# Substitutions in a minibinder against an Acidobacteriota thioesterase domain-containing protein

The target was a thioesterase domain-containing protein from an Acidobacteriota bacterium.

Target sequence: MSMERTPTSPTPYSAHLGIEIVETGDGTALLRLPLLEHICNRRGVVHGGALASLLDSALGTAVISSIDHEEWCGTLQLSVQYNDPARRGPLVGVGRVVRRGRHVAFAEGEVTDGEGQIVARAHGTWVIWPGHPDGEATSS

Starting binder sequence: GKATKRFVRRLRERNPAIATYLRIRLDQFLARRRRASSSGSGEEEKREALRAFLRKLRRLGLIPTSDDMEEILAQ

Here is the predicted structure of the unmutated complex.
Amino acid sequence: MSMERTPTSPTPYSAHLGIEIVETGDGTALLRLPLLEHICNRRGVVHGGALASLLDSALGTAVISSIDHEEWCGTLQLSVQYNDPARRGPLVGVGRVVRRGRHVAFAEGEVTDGEGQIVARAHGTWVIWPGHPDGEATSS
Amino acid sequence: GKATKRFVRRLRERNPAIATYLRIRLDQFLARRRRASSSGSGEEEKREALRAFLRKLRRLGLIPTSDDMEEILAQ
């Protein structure tokens, strides 16, 4: 693990939702999202968009942990299957890189609720670019 | 030892995603150790990685405190 890992901080969007990076490295990531009112629908069930956001962050963080510091990535495809309603937190999202090529990475992962029930699964594709002239940090 | 095995088994039953993540990370540590040609120390390194991970999960409230966990952390 590099002491210079910059992507351990969540993006502004993810931070606004309350998404926290618990651990990441070597093509994997474990994230946490406390169940608070702002991520739920009117019936207290976690919104599908919040689950998708947690999965995008988990898989993207896993990809970021597997690329060079000068490289950038962005989500090209995220497919989410919602397996069960999520009513109890915290939500835990895990992501892992399944395959990486020169310009793309494929990742997969899942979310569990506070009782350990898998409530959603995803797979996705990330595009990888060489560094930008402006030196922008990688995002997920 | 026995406390670690009991804890991992219970962790998988309680939260399979966290258990899967832990397994992957431990496998990566073992692979890194083999490349360095270190032997005999791989089990202690794995235990140390497990302890660090468990402390973080406890701080975040993601797993309950248990006798097996306290035994592992005390080693």

All structures and binding effects described here were predicted by computation, and none was measured.

## Y21→F + R25→K

This mutant was expected to enhance affinity. On the binder's second helix, F21 kept the tyrosine's contacts with target E23, T28, A29 and L30, suggesting that the ring mattered more than its hydroxyl. K25 retained the arginine's salt bridge to target D26 and hydrogen bond to the G25 backbone, but lost the bridge to E23. The contacts did not explain the gain. Both substitutions entered the reference, the best design so far.

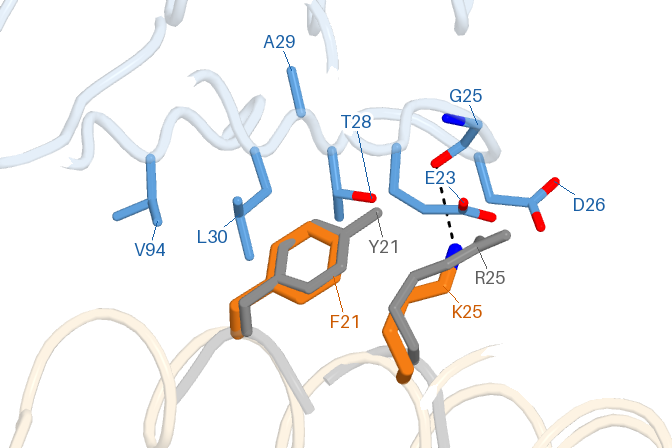
Y21→F + R25→K near target E23, G25, D26, T28 and L30, with old side chains gray, new ones orange and target residues blue. Only one of the repeated predictions is pictured each time, with dashes for its possible hydrogen bonds; the text follows the consensus of the predictions, so the two can differ.

## K5→P + P16→A + R51→E

The result was a predicted gain. Binder positions 5 and 51 had no steady target contact before or after. Early in the second helix, P16 had rested against target I118, whereas A16 only grazed I118 and G116. Elsewhere, binder R59 gained a salt bridge to target E23, L60 moved from target V22 to L30, and binder R32 lost its bridge to D26. No single substitution could be credited, and all three were carried forward.

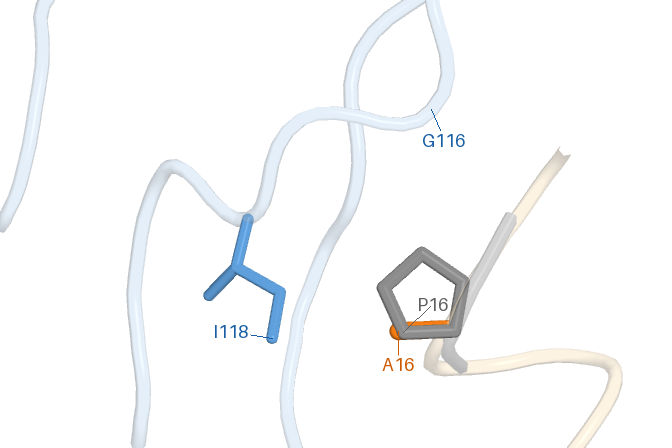
P16→A beside target G116 and I118.

## R14→Q + A17→Y

A large predicted loss followed, and the complex could not be modelled reliably. Binder R14, in the first helix, had only brushed target E115 and G116, while A17 had sat against V94 and E110. A tyrosine ring may have been too bulky for a place occupied by a methyl group. The reference was unchanged.

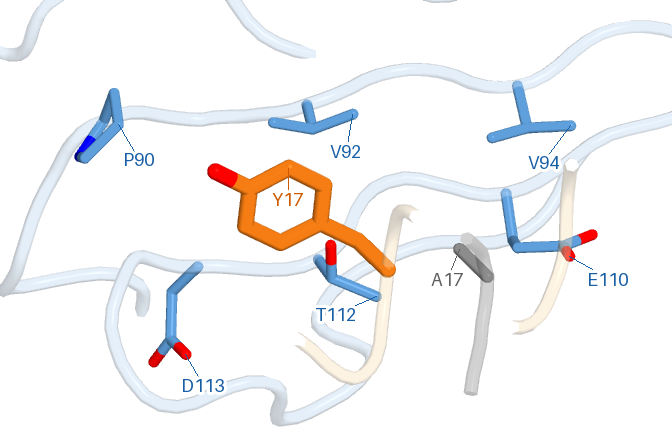
A17→Y among target V92, V94, E110 and T112.

## A17→Y + F21→Y

This pair was predicted to be severely damaging, leaving the binder's placement uncertain. Position 21 regained the tyrosine that had fitted against target E23, T28, A29 and L30 in the starting design. Suspicion therefore fell mainly on Y17, shared with the preceding mutant, which may have crowded target V94. Neither substitution was kept.

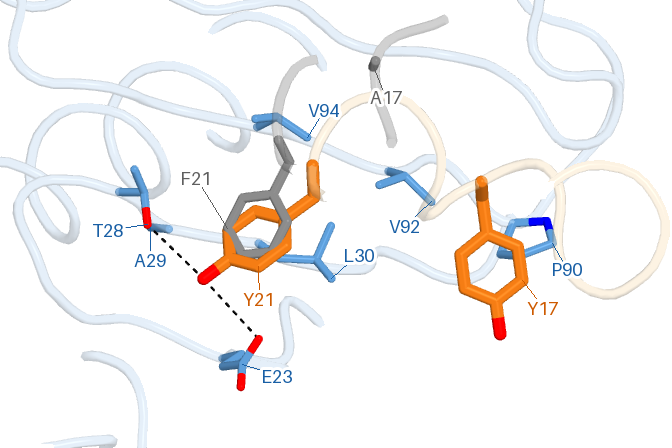
A17→Y + F21→Y near target T28, L30, V92 and V94.

## N15→E + T20→S

These substitutions were expected to reduce affinity sharply, and no dependable binding mode emerged. Binder N15, in the loop before the second helix, had hydrogen-bonded to target T112 and nestled against T112 and G116. Glutamate added length and negative charge near target D113 and E115, a plausible source of repulsion. Binder T20 had made only light contact with target R96 and E110. The reference stood.

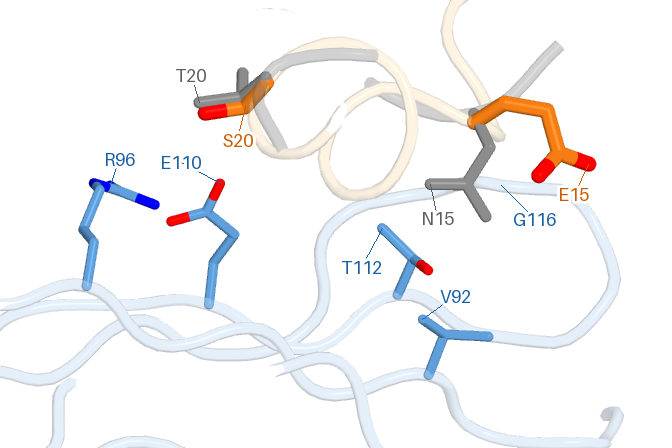
N15→E + T20→S laid onto the earlier design's pose, near target R96, E110, T112 and G116.

## A16→V + K56→D + L60→I

The predicted loss was large, with no convincing arrangement of the complex. In the binder's third helix, K56 had lain against target E23, so aspartate may have brought like charges together. L60 had contacted target L30, and A16 had skimmed G116 and I118. Their replacements both branch close to the backbone, which tends to suit helices less well. All three were discarded.

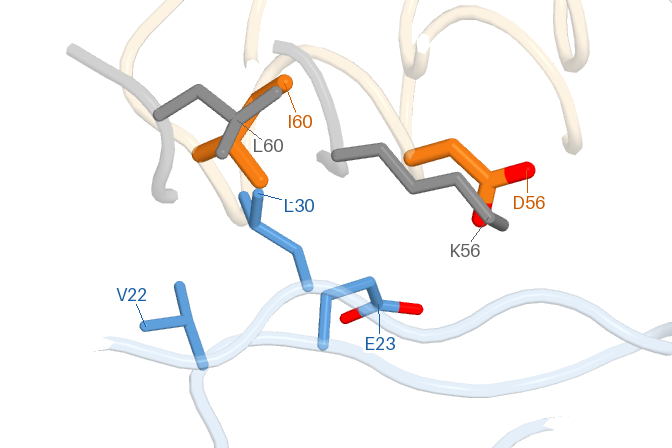
K56→D + L60→I near target V22, E23 and L30.

## L22→V + L50→R

This mutant was expected to enhance affinity greatly. Neither binder position, in the second and third helices respectively, contacted the target steadily before or after. However, binder A16 gained a backbone-to-backbone hydrogen bond with target G116 and closer contact with I118, and A17 reached target V92. Binder I18 loosened from V92, and K56 left E23. The effect was probably indirect, perhaps through altered seating of the helices. This mutant became the reference.

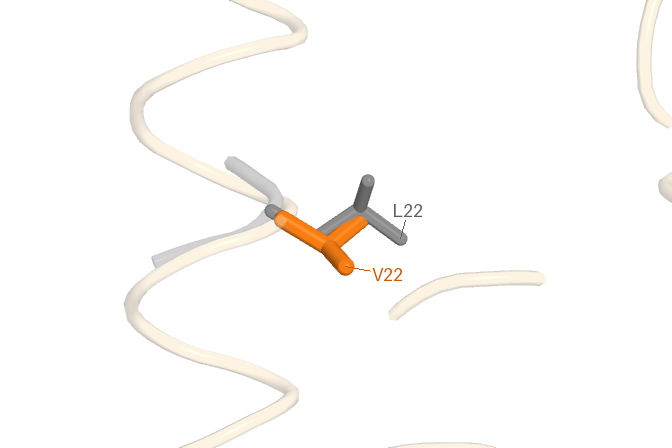
L22→V in the binder, with no target residue close enough to be drawn.

## A17→Q + E45→Y + R59→K

The combination was predicted to be highly damaging. Binder A17 had fitted against target V92, V94 and T112. Q17 instead hydrogen-bonded to the backbones of P90, T112 and D113 and left V94, while binder N15 lost its hold on T112 and G116. K59 preserved the salt bridge to target E23, and position 45 stayed off the interface. The new hydrogen bonds apparently did not repay the disruption, and the reference was retained.

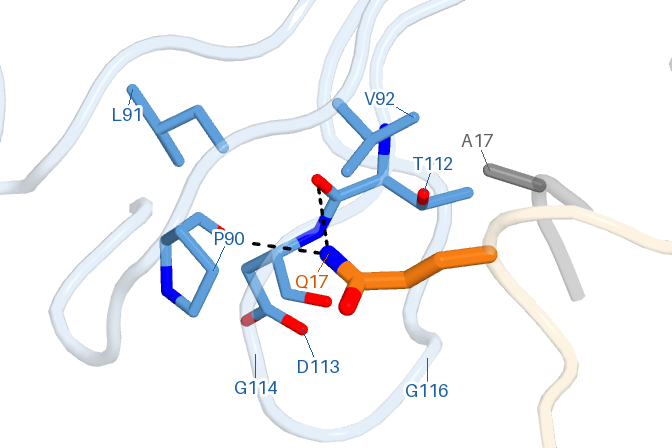
A17→Q near target P90, V92, T112 and D113, with the old binder laid onto the new pose.

## N15→P + Q28→R

Predicted affinity fell steeply, and the binder had no well-defined position. Proline could not supply the side-chain amide of binder N15, which had hydrogen-bonded to target T112, and it would also constrain the loop. Binder Q28 had hydrogen-bonded to the backbone of target D26, a geometry that the longer arginine might not reproduce. Neither was adopted.

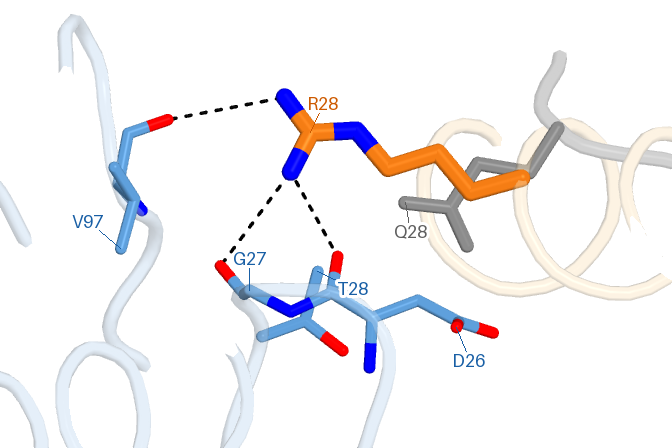
Q28→R near target D26, G27 and T28.

## R59→M + L60→W

Here the prediction was a large loss. Uncharged M59 gave up the binder's salt bridge from this position to target E23 and made only glancing contact. W60 lay against E23 rather than the hydrophobic target L30 that leucine had met. Binder K56 picked up a bridge to E23, evidently without compensating, and T20 lost contact with target V94. The reference remained in place.

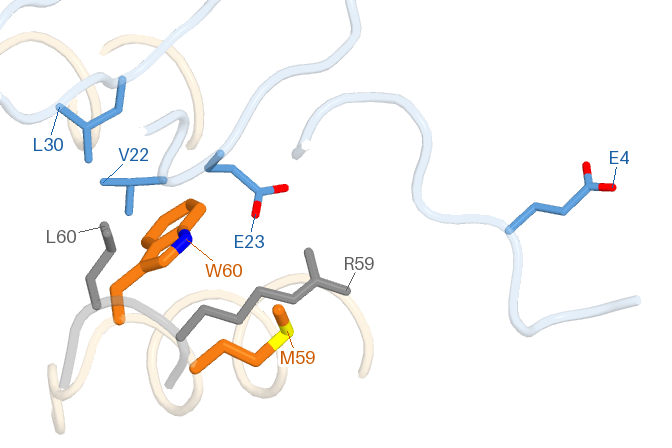
R59→M + L60→W near target E4, V22, E23 and L30.

## N15→D + R59→K + L60→Y

This mutant was expected to reduce affinity greatly and gave no trustworthy complex. Aspartate matched binder N15 in size but lacked its side-chain hydrogen-bond donor, which may have mattered at target T112. Tyrosine at binder position 60 was perhaps too large beside target L30. K59 kept the positive charge that had paired with target E23. The set was dropped.

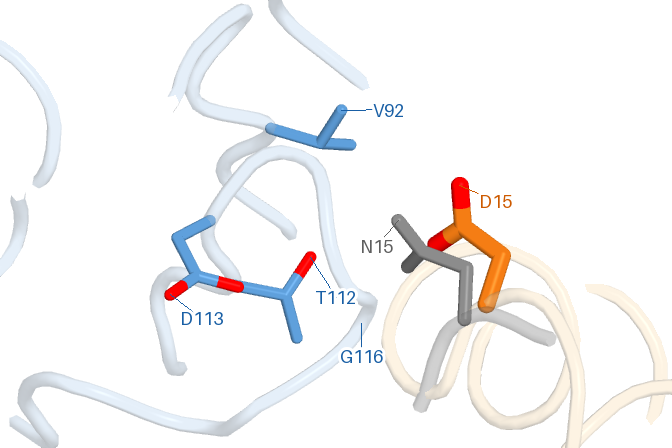
N15→D near target V92, T112, D113 and G116.

## R14→I + N15→V + I24→V

These changes were predicted to be very damaging, and the binding geometry was unresolved. Valine at binder position 15 could not form the side-chain hydrogen bond to target T112. Binder I24 was shortened where it had met target T28 and R96, and R14 had only peripheral contacts with E115 and G116 to lose. The missing asparagine was a plausible cause, though not an isolated one. Nothing was carried forward.

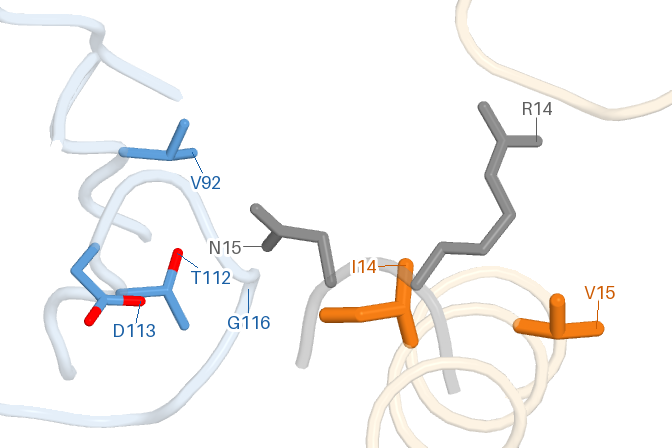
R14→I + N15→V laid onto the earlier design's pose, near target V92, T112, D113 and G116.

## I18→L + L60→I

Exchanging these isomers produced a predicted loss. Binder I18 had lightly touched target L30 and V92, whereas L18 brushed only L30. I60 traded leucine's firm contact with target L30 for faint ones with V22, E23 and L30. Binder A17 also lost target V92, and T20 lost V94. Side-chain shape thus seemed to matter even with hydrophobicity conserved. The reference was kept.

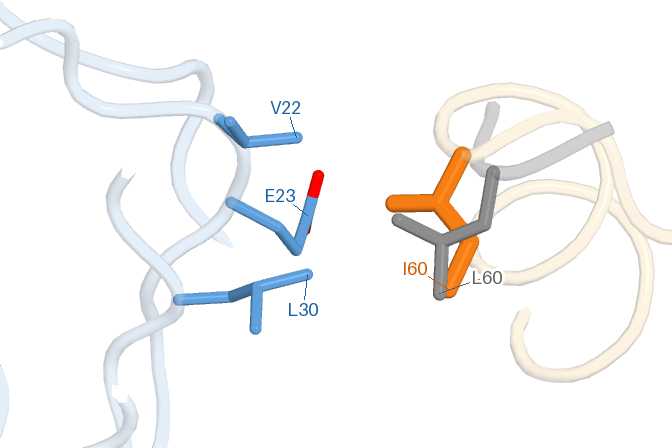
L60→I beside target V22, E23 and L30.

## A17→V + I18→W + I24→G

A severe loss was predicted, with no credible docked structure. Valine enlarged binder position 17 against target V92, V94 and T112, and tryptophan added bulk next door. Glycine removed the binder I24 side chain from target T28 and R96 and probably weakened the helix. Any of these could have contributed, and none was retained.

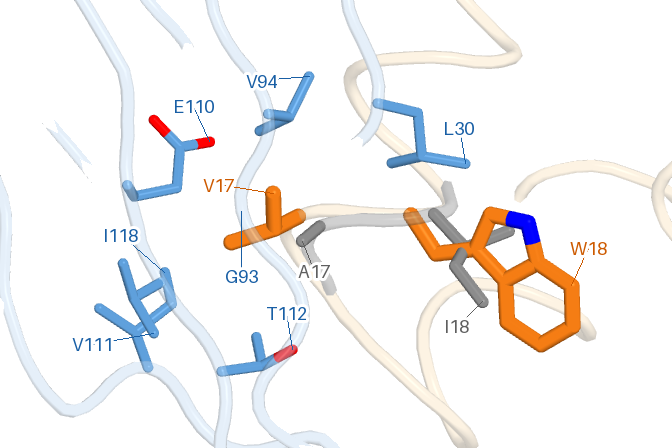
A17→V + I18→W laid onto the earlier design's pose, near target L30, V94, E110 and T112.

## T20→V + F21→L

The pair was expected to reduce affinity substantially. Binder T20 had touched target V94 and hydrogen-bonded to E110. V20, lacking the hydroxyl, lost both contacts and leaned on R96. L21 reached target T28 and L30 but not E23, A29 or V94, which phenylalanine had also covered. Binder A16 lost its hold on target G116 and I118, suggesting a shift along the helix. The reference did not change.

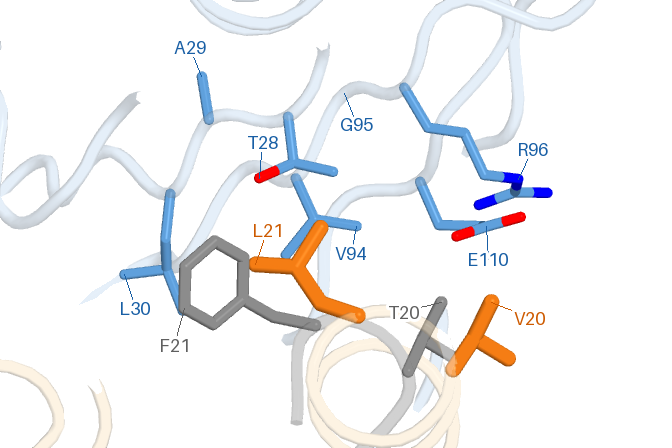
T20→V + F21→L near target T28, L30, V94, R96 and E110.

## A17→L + R32→L + K56→R

This mutant was predicted to be strongly damaging, and its placement on the target was unreliable. Binder R32 had no steady contact, and R56 conserved the charge with which K56 had bridged to target E4. That left L17 as the likeliest cause, since it added bulk against target V92, V94 and T112. The substitutions were set aside.

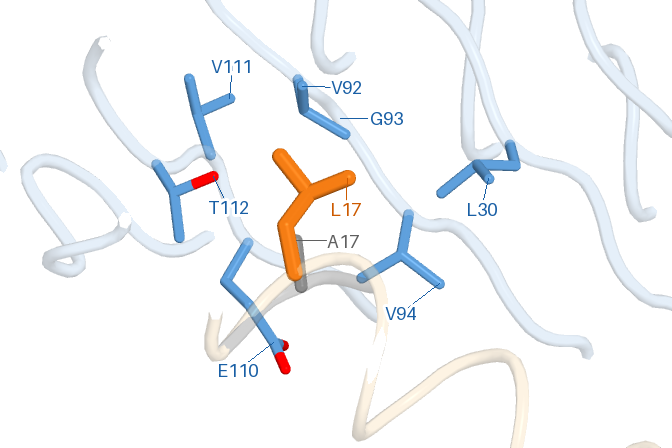
A17→L laid onto the earlier design's pose, near target V92, V94, E110 and T112.

## R14→H + I24→V + K25→R

The outcome was a large predicted loss. Binder H14 grazed target E115 and G116 as arginine had. V24 kept target T28 but lost R96, and R25 rested on T28 without lysine's hydrogen bonds to T28 and the G25 backbone. Binder A17 lost target V92, and T20 lost V94 and E110. New salt bridges from binder R32 to target D26 and from K56 to E23 apparently did not compensate, so the reference stood.

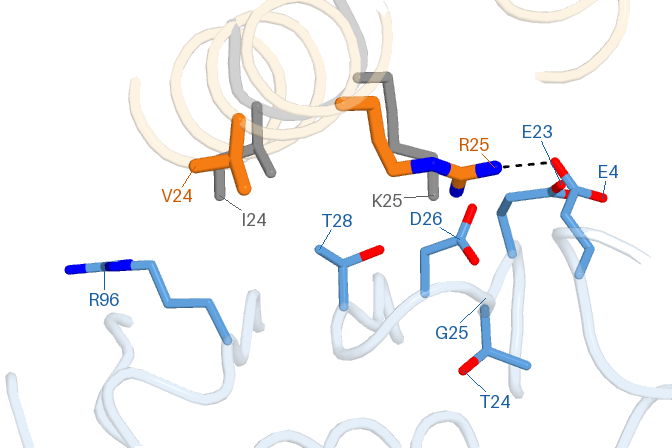
I24→V + K25→R near target G25, D26, T28 and R96.

## What the predictions favored

The best design carried K5→P + P16→A + Y21→F + L22→V + R25→K + L50→R + R51→E. Its interface was modelled with confidence, and its predicted gain over the start was large.

Final binder sequence: GKATPRFVRRLRERNAAIATFVRIKLDQFLARRRRASSSGSGEEEKREAREAFLRKLRRLGLIPTSDDMEEILAQ

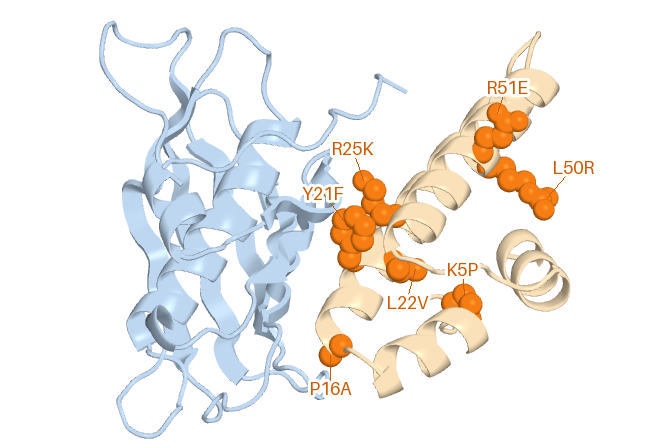
The whole final complex, with the target pale blue, the binder pale orange and side chains that differ from the start as orange spheres.

Every mutant combined substitutions, so preferences at single positions remained inferences. The predictions favored a helix seated closely on the target's strands, with a small alanine at binder position 17 against target V92, V94 and T112, and an aromatic ring at 21 spanning E23, T28, A29, L30 and V94. Binder I24 against target T28 and R96, and L60 against L30, extended this packing.

Around it, the favored hydrogen bonds joined binder N15 to target T112, the A16 backbone to G116, T20 to E110, K25 to T28 and the G25 backbone, and Q28 to the D26 backbone. Positive side chains at binder positions 56 and 59 complemented target E4 and E23.

The predictions argued against enlarging binder position 17, replacing N15 or L60, shrinking 21 or 24, and removing the hydroxyl at 20 or the positive charges at 56 and 59. Extra salt bridges did not appear to offset lost packing, whereas substitutions away from the interface could bring a large predicted gain.